# Supplementary Note: Substitutions in a Minibinder Modelled against a Thioredoxin from *Marivirga lumbricoides*

Target, thiol reductase thioredoxin from *Marivirga lumbricoides* (possibly one domain of it): MIELTEDNLKEIVETNDMVMVQYGATWCGNCKITKPKFRRLGDENENIKFVYVDAEKLPNSRALAEVSNLPTFAGFRNGKLVNSVAGNKPSIITDLLNEVTNN

Starting binder, an 81-residue minibinder: NEEEEESEEEEEEEYLQLDLLNYINYLEYKALTENVSERQFYYGIFQIREYAENFSEEFQRKVRRKIRIIIRKFRRKLRNQ

The predicted pose of the binder on its target:
């Protein structure tokens, strides 16, 4: 799992076949609760880039998806957004991963 | 094999429960050692309750017991300020 420090998610999305993103913020409890599952899925799927983005600090990276509530999970395939889903249910992350891999 | 698949599903459920329990411990630590506002604290409690709804009633009861203790400690801290 990559914790993004430069506002360059667009480059990552364009140079990797499959990318999973969690948008969060330091004040966000649901982001902290869900981040460990996101990290574990990244460890289990090394062929897919898993990226954590601070949506308050990285505006260009945030703009690649519709991020209104946190956490928001976004899946990208071949440089294009497949879907973005907000919420804290554990199934959101796995369902989105399946959408990315099956698209 | 089937033993590994069943163990992995049980481990994932346990990992998800641990994720919440770890956040509960984090919120308690922050609330007792830092200047966390009453609003910030109770928003954290709300998020814990909301996430716990994904689990069995037995686990939810465990979470409610932990929350009750933490709320009591936080209120005691506020009274002593």
């Amino acid at each position: 799992m990559i914790e993004l420090t430069e506002d360059n998610l667009k480059e990552i999305v364009e140079t990797n076949d499959m990318v999973m993103v969690q948008y969060g913020a330091t004040w966000c409890g649901n982001c902290k609760i869900t981040k460990p599952k996101f990290r574990r899925l990244g460890d289990e799927n090394e062929n897919i880039k898993f990226v954590y983005v601070d949506a308050e600090k990285l505006p260009n990276s945030r703009a690649l998806a519709e991020v209104s509530n946190l956490p928001t999970f976004a899946g990208f395939r071949n440089g294009k957004l497949v879907n973005s889903v907000a919420g804290n249910k554990p199934s959101i992350i796995t369902d989105l991963l399946n959408e990315v891999t099956n698209n | 094999n089937e033993e590994e698949e069943e163990s992995e599903e049980e481990e994932e459920e346990e990992y998800l429960q641990l994720d919440l329990l770890n956040y509960i411990n984090y919120l308690e630590y922050k609330a007792l050692t830092e200047n966390v506002s009453e609003r910030q604290f109770y928003y954290g409690i709300f998020q814990i309750r909301e996430y716990a709804e994904n689990f069995s009633e037995e686990f939810q009861r465990k979470v409610r017991r932990k929350i009750r203790i933490i709320i009591r400690k936080f209120r005691r801290k506020l009274r002593n300020q």

## The site and the starting interface

Thioredoxins are small redox proteins whose active site carries two cysteines in a Cys-X-X-Cys motif, here Cys28 to Cys31. The modelled site covered the edge of that motif, the helix running from it (Gly29 to Arg40), and a loop at Asn88 to Pro90. It was therefore mixed in character: greasy at Ile33 and the prolines, polar at Asn30 and Asn88, and positively charged at Lys32, Lys37 and Arg40.

Two binder helices met this surface. On helix 1, Glu12 and Asp19 formed salt bridges with the target's basic residues, while Leu16, Leu20, Tyr23 and Tyr26 supplied packing. On helix 2, Gln47, Glu50 and Tyr51 reached Gly29, Asn30, Ile33 and the Asn88 loop.

Every structure and every outcome below is a model's prediction; nothing was measured in a laboratory. Mutations were tested in rounds, each against the best design so far, called the template. The starting binder was the first template.

## Round 1: arginine in place of Gln47

Gln47, on helix 2, packed against the target's Gly29 and Asn30, and its side chain hydrogen-bonded to the backbone of both. The mutation exchanged this neutral amide for a longer, positively charged side chain.

The arginine variant, modelled in complex with the target, was seemingly a much weaker binder, and the template was kept. The model settled on no dependable placement, so no new contacts could be read. Arginine's bulk and charge may have been poorly suited to a spot where a compact, neutral amide had fitted.

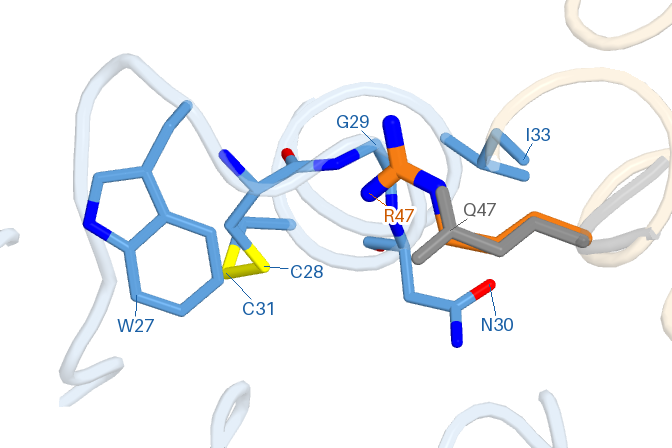
Arginine in place of Gln47 (orange; old side chain gray), laid onto the earlier design's pose near the target's Trp27, Gly29, Asn30 and Ile33 (blue). In every panel, a dashed line is a polar contact in that particular model; the text counts only contacts that most of the models share.

## Round 2: glutamine in place of Glu12

Glu12, on helix 1, formed salt bridges with the target's Lys37 and Arg40. Glutamine is close to glutamate in size but has no charge.

Per the model, binding after this mutation, relative to the template, moved sharply downward. The template stayed as it was. No reliable pose emerged, so the fate of the contacts was unknown. Losing the negative charge beside two basic residues may have contributed, but this result alone could not show how much.

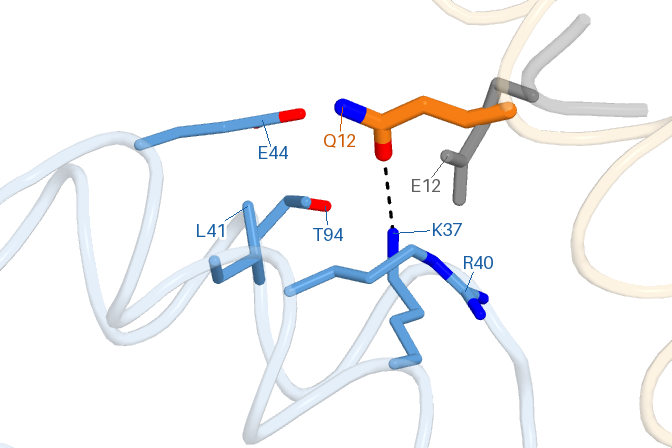
Glutamine in place of Glu12, shown near the target's Lys37 and Arg40.

## Round 3: lysine in place of Tyr15

Tyr15, on helix 1, lay against the target's Arg40. The mutation replaced an aromatic ring with a flexible, positively charged chain.

What lysine did to predicted binding, relative to the template, was improve it, and Lys15 was carried forward. The new side chain still packed against Arg40, the same single contact as before. Two positive charges side by side would not normally be favorable, so the contacts did not explain the gain.

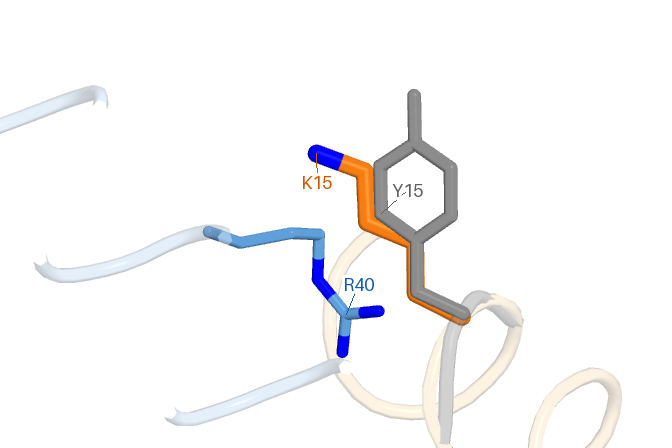
Lysine in place of Tyr15, shown beside the target's Arg40.

## Round 4: glutamate in place of Leu16, serine in place of Glu50, phenylalanine in place of Tyr51

Leu16, on helix 1, packed on the target's Lys37 and Pro90. On helix 2, Glu50 hydrogen-bonded to Asn88, and Tyr51 packed on Ile33, Asn88 and Pro90. The three mutations were made together.

The binder bearing all three was predicted to outperform the template, and all three were carried forward. Glu16 kept the packing of its predecessor and added a salt bridge with Lys37. Ser50 retained the hydrogen bond to Asn88, and Phe51 retained all three packing contacts. Elsewhere, the binder's Asn54 now hydrogen-bonded to Asn88 and packed on Lys89, and Gln47 regained a hydrogen bond to the backbone of Asn30. The new charge pairing at Lys37 was a plausible contributor, though the three effects could not be separated.

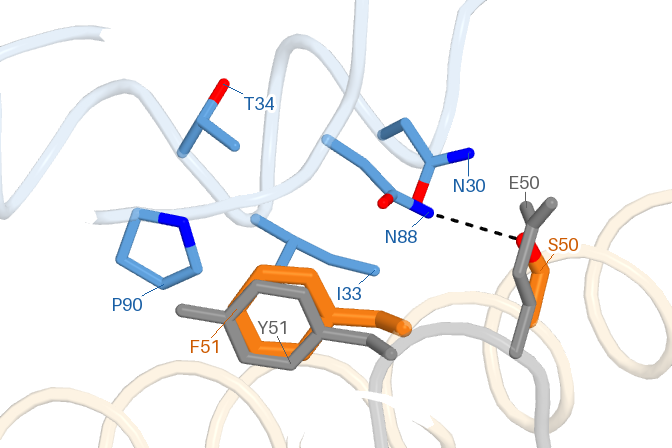
Phenylalanine in place of Tyr51 and serine in place of Glu50, shown near the target's Ile33, Asn88 and Pro90.

## Round 5: isoleucine in place of Glu12, lysine in place of Asp19, tryptophan in place of Tyr43

Glu12 still bridged Lys37 and Arg40. Asp19, also on helix 1, packed on the target's Pro36 and formed a salt bridge with Arg40. Tyr43, on helix 2, packed on Trp27.

With all three mutations installed, the binder was predicted to prove far inferior to the template, which was retained. There was no trustworthy pose from which to read contacts. Two acidic residues facing a basic patch had been removed, one of them replaced by a positive charge, and repulsion from Arg40 may have played a part. The share due to each mutation remained unknown.

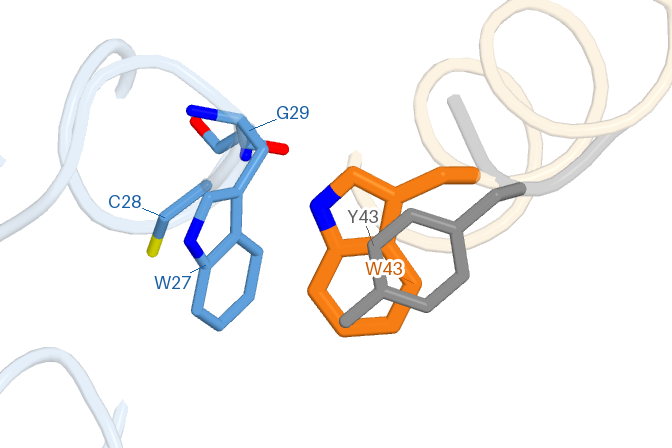
Tryptophan in place of Tyr43, laid onto the earlier design's pose near the target's Trp27, Cys28 and Gly29.

## Round 6: isoleucine in place of Leu78

Leu78 sat on helix 3, away from the interface, with no lasting contact to the target. Isoleucine is an equally greasy side chain of the same size, branched differently.

Under this mutation, the interface was predicted to become neither stronger nor weaker, and the template was left unchanged. Ile78 made no lasting target contact either, which fits a conservative exchange at a distance.

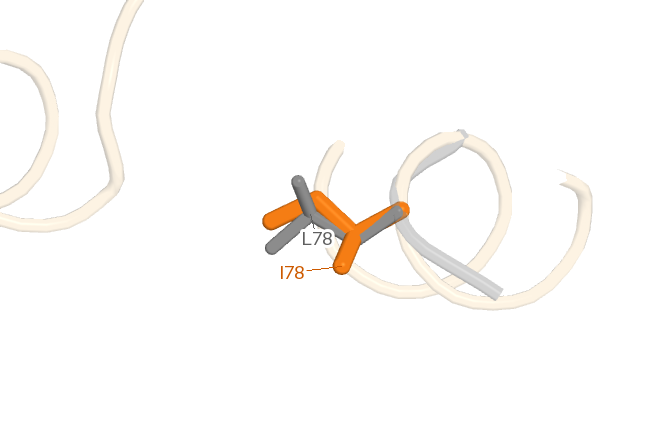
Isoleucine in place of Leu78, with no target residue close enough to be drawn.

## Round 7: isoleucine in place of Phe51

Phe51, on helix 2, packed on the target's Ile33, Asn88 and Pro90. The mutation kept a greasy side chain but removed the aromatic ring.

The isoleucine variant, modelled in complex with the target, was seemingly a much weaker binder, and Phe51 stayed in the template. Ile51 still packed on Ile33 but no longer on Asn88 or Pro90. The nearby Asn54 also lost its hydrogen bond to Asn88 and its packing on Lys89. The smaller, non-aromatic side chain probably could not cover both the helix and the loop.

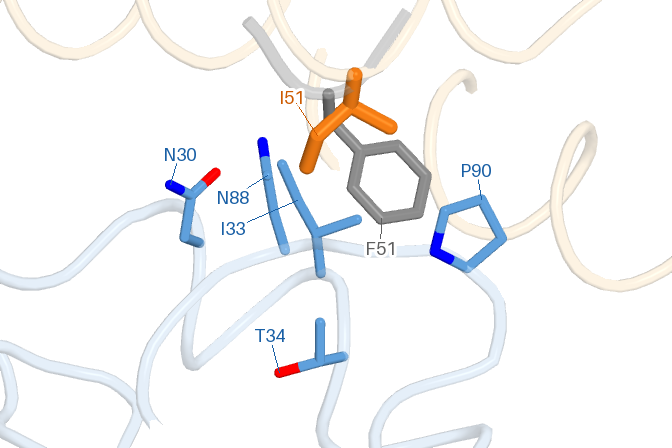
Isoleucine in place of Phe51, shown near the target's Ile33, Thr34, Asn88 and Pro90.

## Round 8: valine in place of Glu12

Glu12 was again the residue exchanged, with its salt bridges to Lys37 and Arg40. Valine is shorter, uncharged and greasy.

Per the model, binding after this mutation, relative to the template, moved neither up nor down, so Glu12 was kept. Val12 made only slight contact with Lys37, and both salt bridges were gone. Charge loss alone therefore could not account for the poor prediction with glutamine in Round 2, although the surrounding template had changed since then.

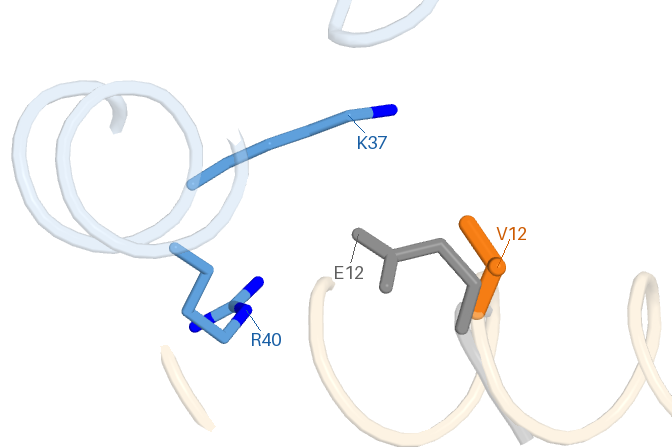
Valine in place of Glu12, shown near the target's Lys37 and Arg40.

## Round 9: methionine in place of Glu12, tyrosine in place of Phe51, aspartate in place of Phe55

Glu12 held its two salt bridges, and Phe51 packed on Ile33, Asn88 and Pro90. Phe55, in the loop after helix 2, only grazed Pro90.

What this trio did to predicted binding, relative to the template, was reduce it greatly, and none of it was adopted. The pose was too uncertain to give contacts. Aspartate put a charge where a greasy ring had been near Pro90, which may have hurt, but no single mutation could be blamed.

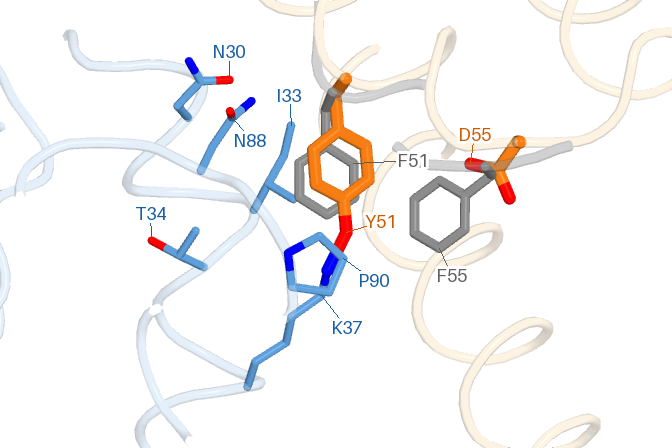
Tyrosine in place of Phe51 and aspartate in place of Phe55, shown near the target's Ile33, Lys37, Asn88 and Pro90.

## Round 10: isoleucine in place of Leu20

Leu20, on helix 1, packed on the target's Ile33. Isoleucine matches it in size and greasiness and differs only in where the chain branches.

The binder bearing Ile20 was predicted to underperform the template by a wide margin, and Leu20 was retained. Ile20 made only marginal contact with Ile33. Phe51 gained packing on Thr34, but Gln47 lost its hydrogen bond to the backbone of Asn30 and Asn54 lost its bond to Asn88. Since size and polarity were unchanged, the side chain's shape was the likely cause.

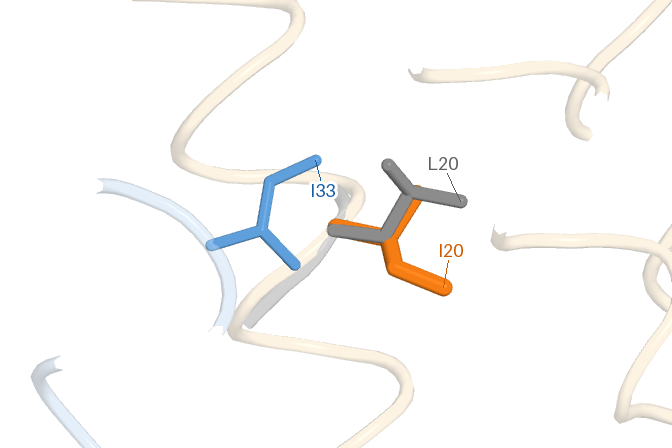
Isoleucine in place of Leu20, shown beside the target's Ile33.

## Round 11: glutamate in place of Lys15, glycine in place of Tyr23, methionine in place of Gln47

Lys15 packed on Arg40. Tyr23, on helix 1, packed on the target's Gly29, Lys32 and Ile33. Gln47 packed on Gly29 and Asn30 and hydrogen-bonded to their backbone.

With these three mutations installed, the binder was predicted to prove far inferior, and the template stood. No confident contacts could be assigned. Glycine has no side chain to replace the tyrosine's packing, and methionine lacks the amide of glutamine; either loss may have mattered, but the round did not separate them.

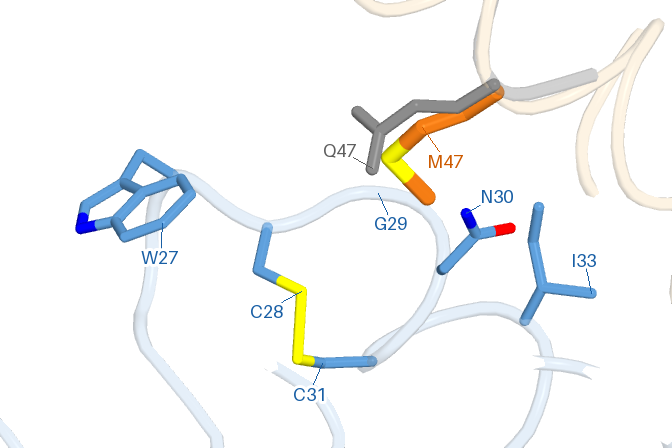
Methionine in place of Gln47, laid onto the earlier design's pose near the target's Trp27, Gly29, Asn30 and Ile33.

## Round 12: phenylalanine in place of Gln47

This round changed Gln47 alone, removing its polar amide and putting an aromatic ring against Gly29 and Asn30.

Under this mutation, the interface with the target was predicted to become much weaker, and Gln47 was kept. Once more the model offered no dependable pose. A greasy ring cannot replace the side chain's hydrogen bonds to the target backbone, a likely part of the problem.

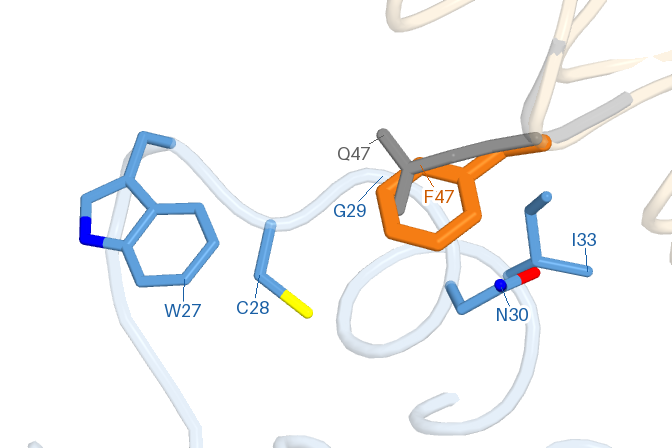
Phenylalanine in place of Gln47, laid onto the earlier design's pose near the target's Trp27, Gly29, Asn30 and Ile33.

## Round 13: serine in place of Phe46

Phe46, on helix 2 next to Gln47, had no lasting contact with the target. Serine is much smaller and polar.

The serine variant, modelled in complex with the target, was seemingly a stronger binder, and Ser46 was carried forward. It made no lasting target contact itself. Neighboring Gln47 exchanged its hydrogen bond to the backbone of Gly29 for one to Asn30. That swap was too modest to explain the gain.

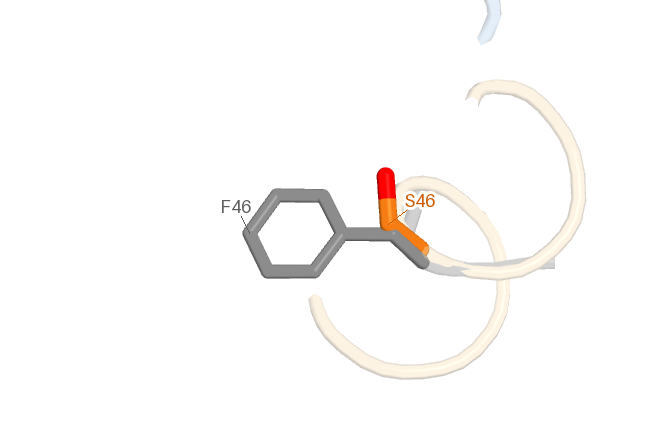
Serine in place of Phe46, with no target residue close enough to be drawn.

## Round 14: aspartate in place of Glu12, glycine in place of Glu16, proline in place of Lys30

Glu12 bridged Lys37 and Arg40, and Glu16 packed on Lys37 and Pro90 while bridging Lys37. Lys30, near the end of helix 1, had no lasting target contact.

Per the model, binding after these mutations, relative to the template, moved downward, and none was kept. Asp12 held Lys37 but not Arg40, Gly16 made no lasting contact, and Pro30 remained clear of the target. Lys15 now sat with its like charge close to Arg40. The reduced acidic contact with the basic patch was a reasonable suspect, though the mutations were not tested apart.

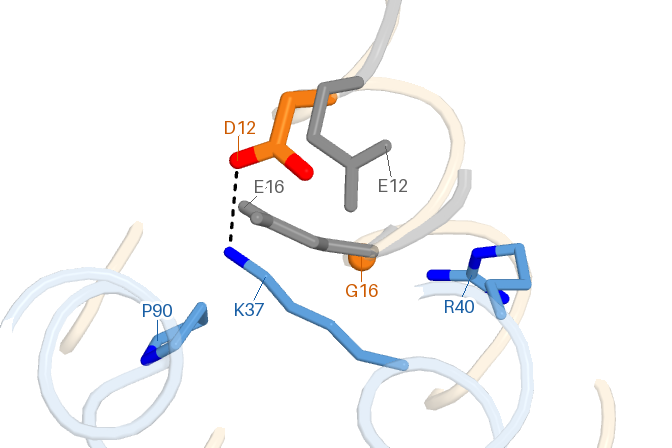
Aspartate in place of Glu12 and glycine in place of Glu16, shown near the target's Lys37, Arg40 and Pro90.

## Round 15: asparagine in place of Gly44

Gly44, on helix 2, had no lasting contact with the target. Asparagine added a small polar side chain.

What this mutation did to predicted binding, relative to the template, was essentially nothing, so Gly44 remained. Asn44 touched Trp27 and Gly29 only lightly, too little to suggest a useful new contact.

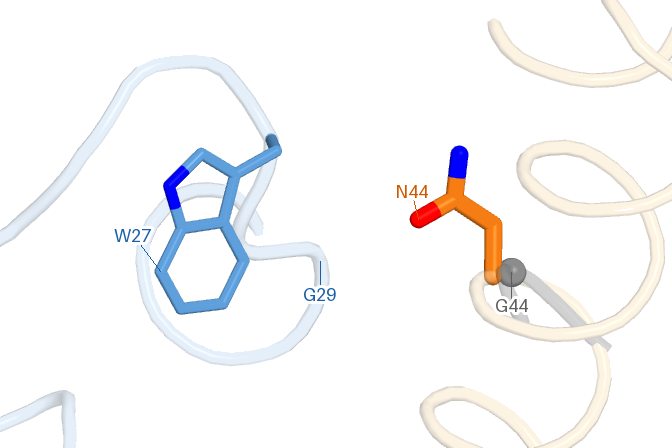
Asparagine in place of Gly44, shown near the target's Trp27 and Gly29.

## Round 16: alanine in place of Glu4, lysine in place of Glu57, alanine in place of Lys66

Glu4 lay near the start of helix 1, and Glu57 and Lys66 lay on helix 3. None had a lasting contact with the target.

The binder bearing all three was predicted to perform like the template, which was left unchanged. None of the new residues made a lasting contact either, consistent with positions remote from the interface.

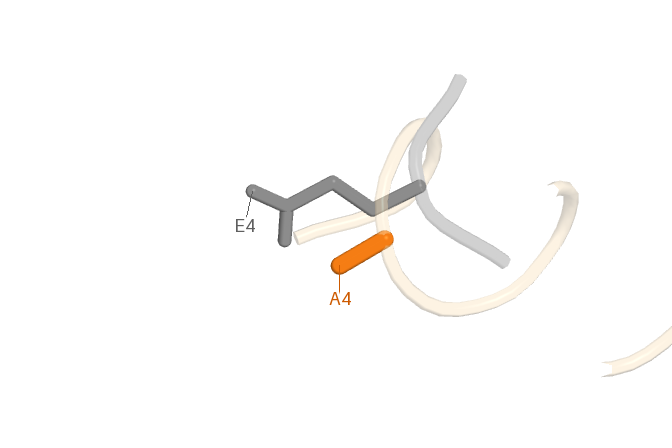
Alanine in place of Glu4, with no target residue close enough to be drawn.

## The final design

The best design was the template from Round 13, carrying Lys15, Glu16, Ser46, Ser50 and Phe51. It was predicted to bind far better than the starting binder, through a confidently modelled interface.

Final binder: NEEEEESEEEEEEEKEQLDLLNYINYLEYKALTENVSERQFYYGISQIRSFAENFSEEFQRKVRRKIRIIIRKFRRKLRNQ

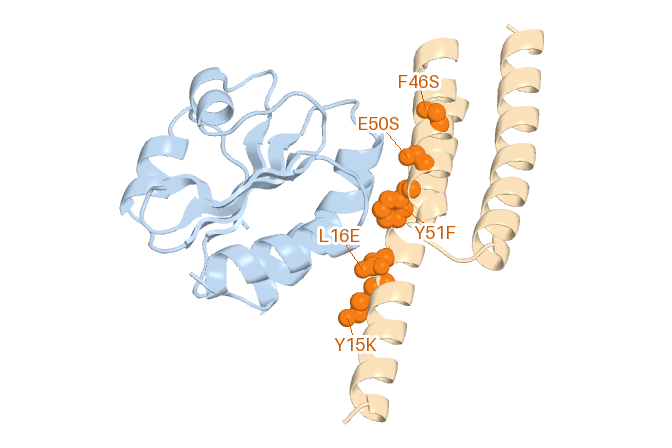
The whole final complex, with the target pale blue, the binder pale orange, and the side chains that differ from the start as orange spheres.

## What this target wants from a binder

The predictions favor acidic side chains on helix 1 facing the target's Lys37 and Arg40. Glu16 and Asp19 filled that role in the final design, though both were altered only alongside other residues. Glu12 also bridged the patch, yet valine was tolerated there and glutamine was not, so its charge looks helpful rather than essential. At position 15, lysine was preferred to tyrosine for reasons the contacts leave open.

Ile33 calls for well-shaped greasy packing. Leucine at position 20 was strongly favored over isoleucine. At position 51, an aromatic ring that spans Ile33, Asn88 and Pro90 is the safer choice: isoleucine lost much of that reach, while the choice between phenylalanine and tyrosine was never isolated. Tyr23 covers Gly29, Lys32 and Ile33, and its removal was tested only in combination.

Beside Gly29 and Asn30, glutamine at position 47 is the clearest preference. Arginine and phenylalanine each fared far worse alone, as did methionine in company, so a neutral side chain able to hydrogen-bond appears to be needed. Near Asn88, small polar residues such as Ser50 and Asn54 fit the modelled contacts.

The predictions advise against disturbing Gln47 or Leu20, trimming the ring at position 51, or stripping acids from the basic patch several at a time. Changes far from the interface mostly made no difference, but Ser46 shows that a residue without target contacts can still matter.